User: The target is the ADP-ribose pyrophosphatase YjhB, a NUDIX family protein from Alphaproteobacteria. The binder is a 91-residue minibinder.

Target sequence: MDRPGVGCGVVILNDAGELLLIQRRKAPQAGHWGLPGGKVDFFEETRMTAAREAQEELGIKVAIGELICLTEEHHAEEAERYHWVSPVYRAASFEGEAVLKEPDKHSGLGWFALDALPKPLTEPTRQVLPHLRTKTGDAG

Starting design: DDDDDDDDEEERRQIIKRMKFYVDNFVDSFRIMKKSGNGGPLIRTMLVEMKYFFKKVAKVLKYFGGDEEIEEIEKKLKELYKEFKEFAKKQ

How does this design sit on the target?

Reply: Every structure and outcome here comes from computation rather than measurement. The binder's first helix runs from the target's D41 loop, past M48 and R52 on a helix, to strands carrying K61, A63 and E95. Its second helix meets the target's F43, E45, R47 and G65.

User: The first trial combines F21L and D28L. The binder's F21 rests against the target's R52, and D28 forms a salt bridge with the target's K61. What happens?

Reply: The pair ranks worse, and the binder cannot be placed reliably. Losing either an aromatic face or a charge pair could be responsible.

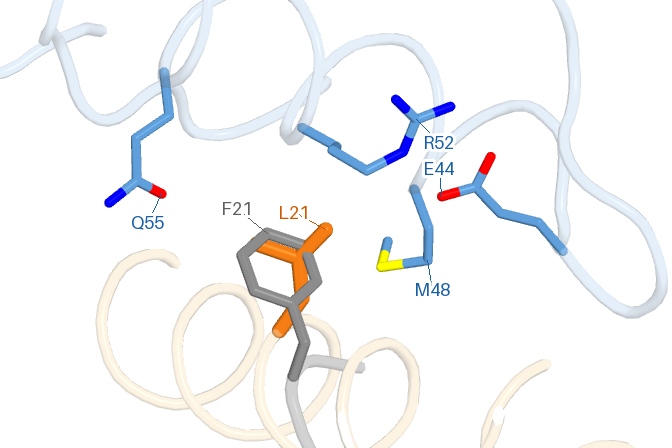
F21L beside the target's E44, M48, R52 and Q55, with the old side chain gray, the new one orange and target residues blue. Dashes in these pictures mark polar contacts in a single prediction; only those that persist from model to model count as bonds in the text.

User: What about R18K with F21E? The binder's R18 makes a salt bridge to the target's D41, while F21 lies against R52.

Reply: Predicted affinity falls, again with no dependable placement. Lysine keeps the charge but lacks arginine's broad hydrogen-bonding group, and glutamate gives up the ring. Either might matter.

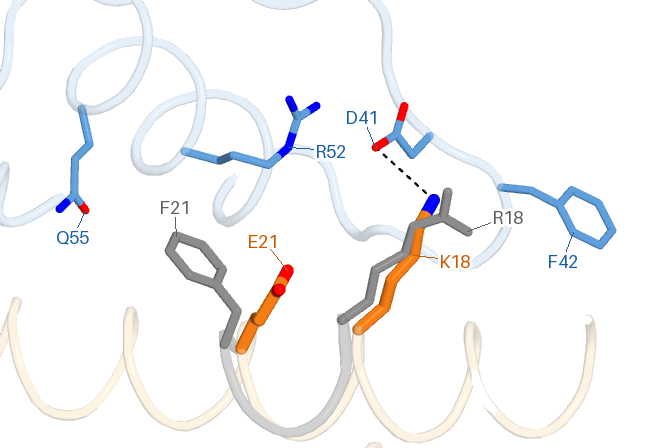
R18K and F21E near the target's D41, F42, R52 and Q55.

User: Further along the first helix, M33 touches the target's A63 and A92. How does M33L fare?

Reply: It ranks far better and becomes the parent sequence, the base for further mutations. L33 touches only A63. The binder's S36 loses its hydrogen bond to the target's S93, while N25 gains one to the backbone of the target's V62. The shorter, less flexible leucine may let the helix settle closer to that strand.

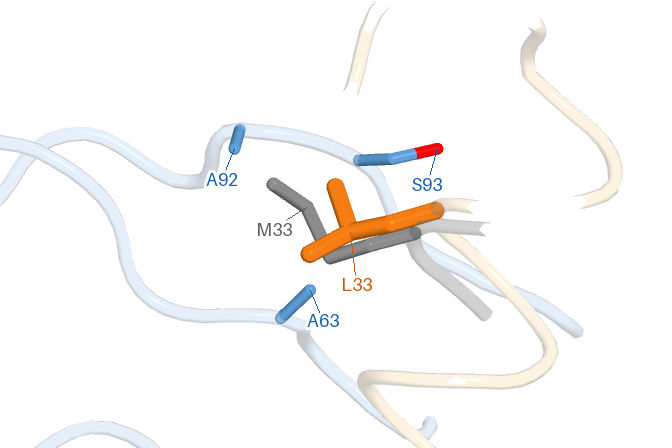
M33L with the target's A63, A92 and S93.

User: The binder's R18 now contacts the target's D41 and hydrogen-bonds to the backbone of F42. What does R18Q do?

Reply: It is expected to hurt greatly, and the binding position becomes uncertain. This mutation comes alone, so the loss traces to position 18. Shorter and uncharged, glutamine probably suits this acidic loop poorly.

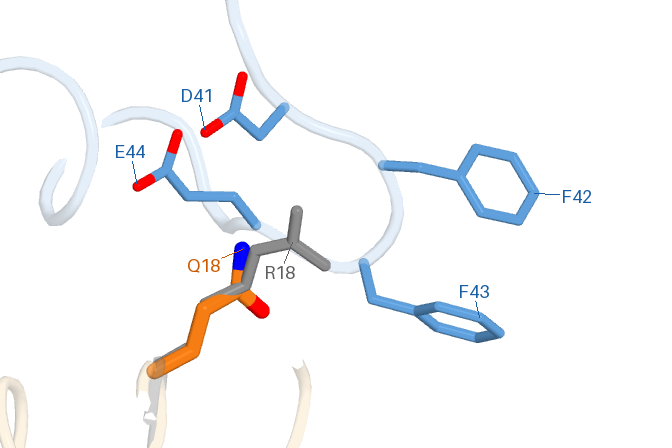
R18Q laid onto the earlier design's pose, near the target's D41, F42, F43 and E44.

User: Next come Y22A and F26Y in the first helix. Y22 leans on the target's M48, and F26 has no lasting contact with the target.

Reply: The modelled interaction gets much stronger, and both mutations join the parent sequence. A22 still touches M48, Y26 stays clear of the target, and the binder's I32 loses contact with the target's F94. A small side chain may fit more easily against M48, though Y26 could also contribute by affecting the binder's fold.

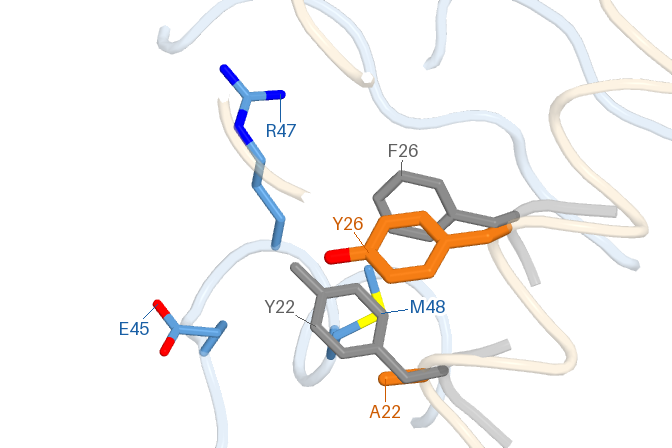
Y22A and F26Y, with the target's E45, R47 and M48.

User: R44E reverses a charge in the binder's second helix, where the arginine has no steady partner on the target. Does it matter?

Reply: The ranking is essentially unchanged, so the parent sequence keeps R44. The glutamate finds no partner either, suggesting that this charge lies too far from the interface to count.

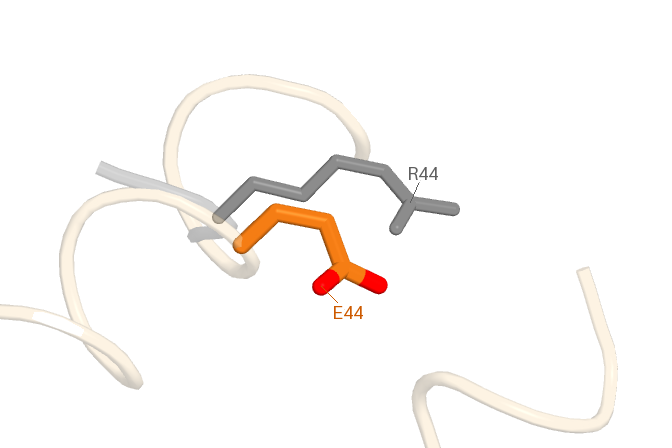
R44E, with no target residue close enough to be drawn.

User: What about I32V with V60D? The binder's I32 lies across the target's K61, S93 and E95, and V60, in the second helix, touches the target's F43.

Reply: Predicted affinity drops sharply. V32 reaches only S93, while D60 remains against F43, now joined by the binder's F64. The binder's R31 moves away from K61 and loses its salt bridge to E95, and L42 leaves the target's G65. Reduced coverage of the strands and a charge against an aromatic ring are both plausible costs.

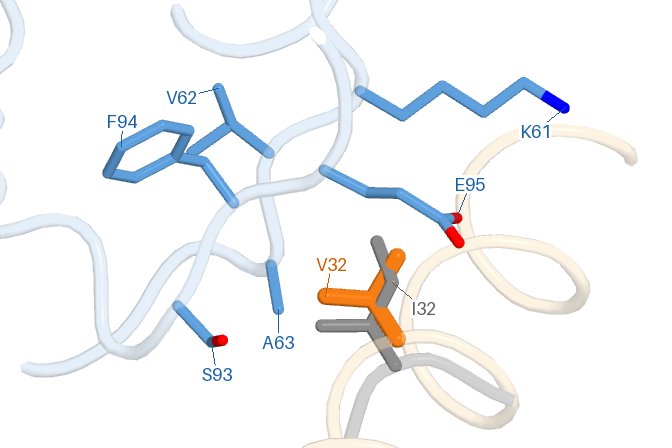
I32V among the target's K61, V62, A63, S93, F94 and E95.

User: The binder's A22 sits against the target's M48. How does A22D do?

Reply: It ranks far worse. D22 still touches M48, but the binder's N25 loses its hydrogen bond to the target's V62 backbone. A carboxylate pressed against methionine probably gives up water without compensation, and may nudge the helix out of place.

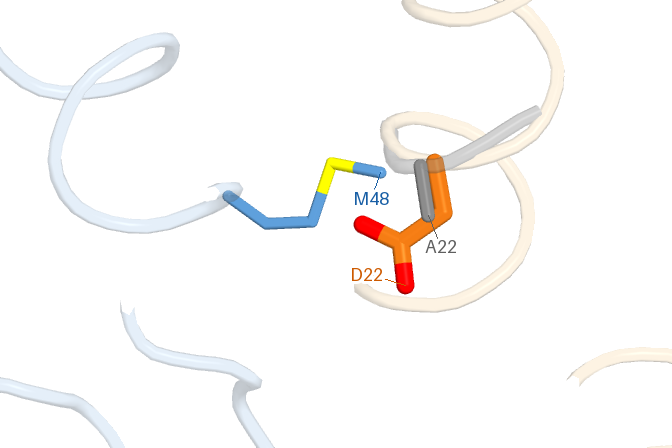
A22D next to the target's M48.

User: Now E11L with K56P. The binder's E11 only grazes the target's F42, and K56 forms a salt bridge with the target's E45.

Reply: Together they make the modelled interaction much weaker. L11 lies against F42 and F43, and the binder's E49 gains contact with the target's R47, but P56 holds no contact. Proline removes the salt bridge and probably distorts the second helix, which could mask any benefit from leucine.

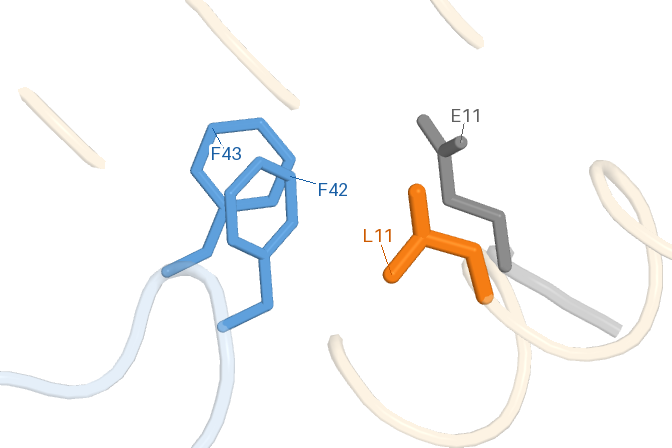
E11L beside the target's F42 and F43.

User: And I32F with Y52T? I32 spans the target's K61, S93 and E95, while the binder's Y52 makes no regular target contact.

Reply: This combination is expected to hurt. F32 keeps K61 and E95 but misses S93, and T52 stays off the target. The binder's F64 gains F43, but D28 no longer nestles against K61, R31 loses its bridge to E95, and L42 leaves G65. The ring may fit the strands less well than isoleucine, though Y52T could also unsettle the binder.

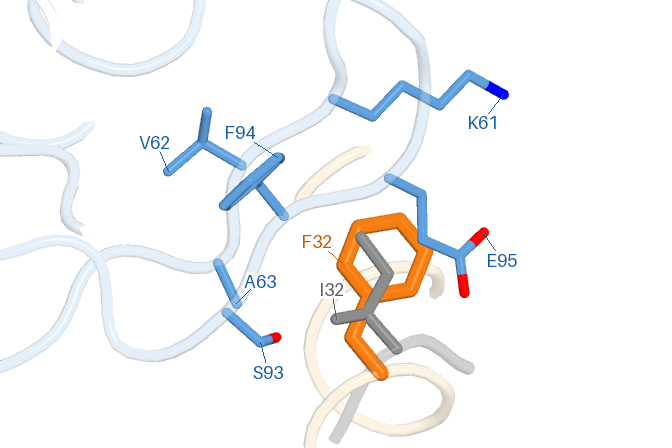
I32F with the target's K61, V62, A63, S93, F94 and E95.

User: The next trial pairs L33F and L42D. The binder's L33 touches the target's A63, and its L42 touches G65.

Reply: The design ranks much worse. Neither new residue keeps a steady target contact. Again the binder's F64 gains F43, while D28 eases away from K61 and R31 leaves both K61 and E95. Phenylalanine may be too bulky beside A63, but its effect cannot be separated from the aspartate's.

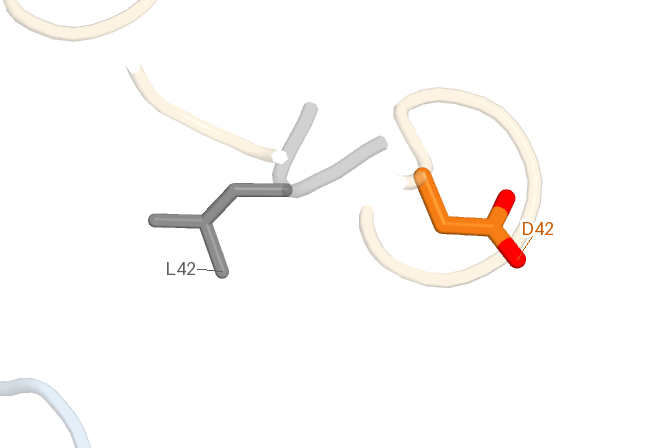
L42D with the old binder laid onto the new pose, and no target residue near enough to draw.

User: What of Q14Y with L42E? The binder's Q14 has no persistent target contact, and L42 rests on the target's G65.

Reply: Predicted affinity holds about level, and the parent sequence stays. Y14 meets the target's D41 and F42, while E42 just brushes A92. The binder's I32, E49 and K56 also pick up contact with F94, R47 and E45, respectively. Gains and losses may cancel, or neither position may matter much.

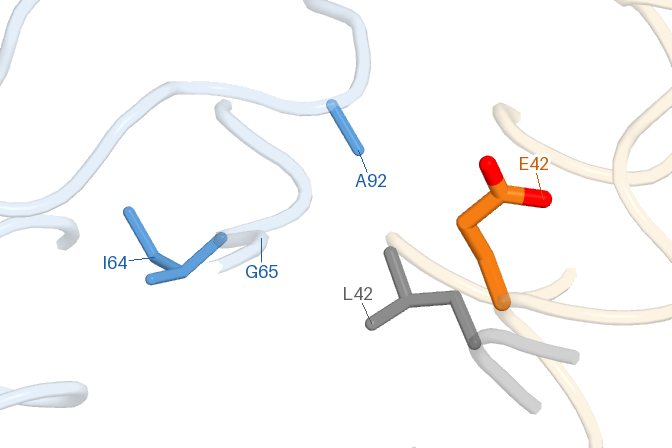
L42E near the target's I64, G65 and A92.

User: Then there is F21V with D28G. The binder's F21 now covers the target's A51 and R52, and D28 lies along K61, forming a salt bridge.

Reply: A large fall in predicted affinity follows. V21 scarcely reaches R52, G28 loses the target, and the binder's N25 gives up its hydrogen bond to V62. Both mutations shrink contacting side chains, and both residues favor helices less, so either could loosen the first helix.

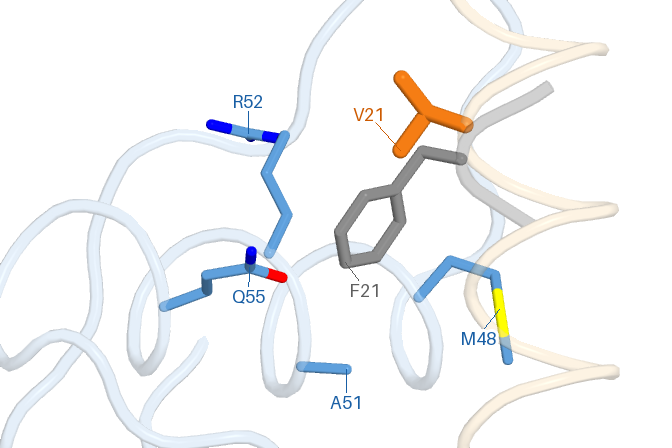
F21V facing the target's M48, A51, R52 and Q55.

User: How about R18G with N25F? The binder's R18 pairs with the target's D41, and N25 touches M48 while hydrogen-bonding to the V62 backbone.

Reply: They rank far worse, with no trustworthy binding position. Glycine cannot make the salt bridge, and phenylalanine's side chain cannot make that hydrogen bond. Since R18Q alone is already costly, this says little about N25F itself.

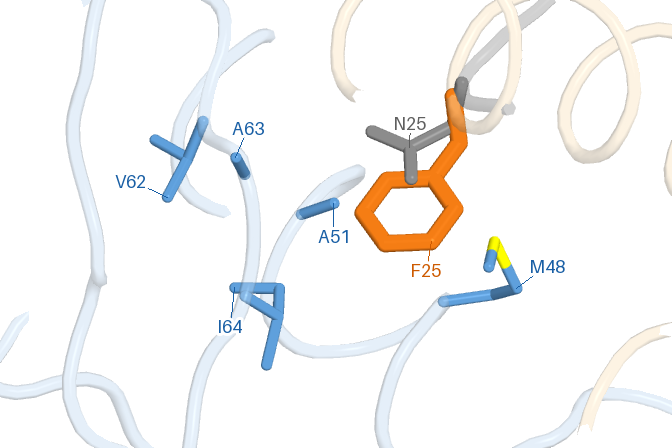
N25F laid onto the earlier design's pose, among the target's M48, A51, V62, A63 and I64.

User: V57I lies in the binder's second helix and A88L in its third. Neither original residue keeps contact with the target. What is the result?

Reply: The pair is expected to help, and both enter the parent sequence. Neither new residue contacts the target steadily, although the binder's I15 now meets the target's F42. The larger side chains might improve packing within the binder, but the contacts do not establish a cause.

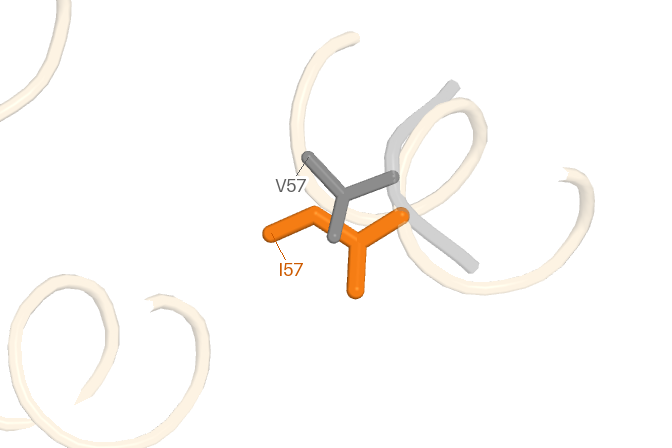
V57I, with no target residue within drawing range.

User: What does L42W do, where the binder's leucine touches the target's G65?

Reply: The modelled interaction stays about as strong, so L42 is retained. Tryptophan reaches the target's G65, E66 and A92, yet the broader contact brings no clear gain. This position seems to tolerate bulk without rewarding it.

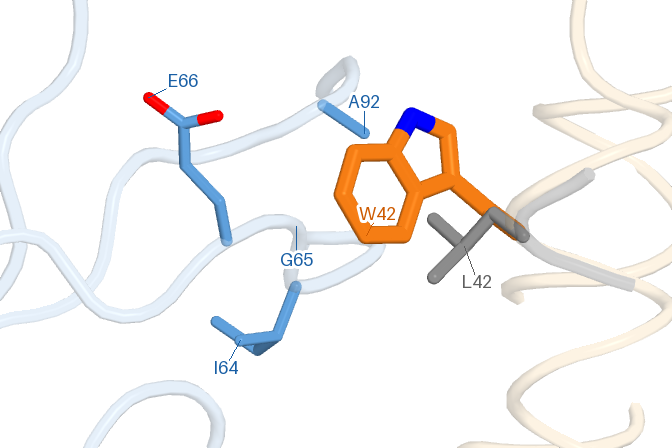
W42 replacing leucine beside the target's I64, G65, E66 and A92.

User: Which design is best overall?

Reply: The one carrying Y22A, F26Y, M33L, V57I and A88L. It ranks far better than the start, and its interface is predicted with confidence.

Final design: DDDDDDDDEEERRQIIKRMKFAVDNYVDSFRILKKSGNGGPLIRTMLVEMKYFFKKIAKVLKYFGGDEEIEEIEKKLKELYKEFKEFLKKQ

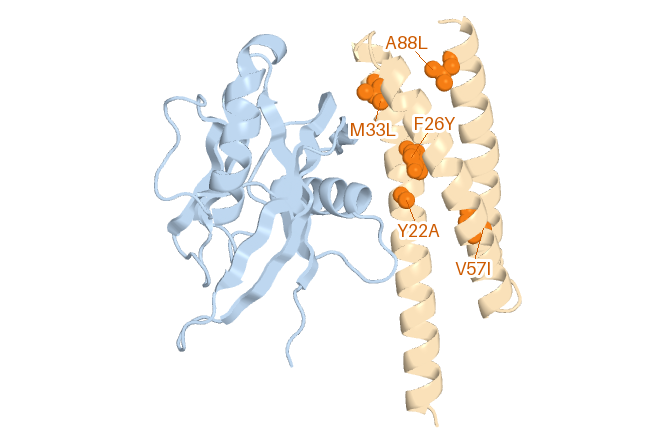
The final complex, with the target pale blue, the binder pale orange and side chains that differ from the start as orange spheres.

User: So what does this target want from a binder?

Reply: The predictions favor a first helix with charged contacts on either side of a closely fitting middle. The clearest evidence supports arginine at binder position 18, facing the target's D41 and E44, leucine at 33 against A63, and alanine rather than aspartate at 22 against M48.

They also favor keeping the binder's aromatic F21 over M48, A51 and R52, N25 bonded to the V62 backbone, acidic D28 beside K61, and I32 across the strands, though these changed only in pairs. In the final model, the binder's R31 and K35 pair with E95, E49 with R47, and K56 with E45, while hydrophobic I15 and V60 cover the target's F42 and F43 patch.

The predictions argue against removing the charge at binder position 18 or adding an acid at 22. Less certainly, they disfavor an acid at 60, aromatic rings at 32 or 33, and proline or glycine within the contacting helices. Extra contact alone, as at binder position 42, need not raise predicted affinity.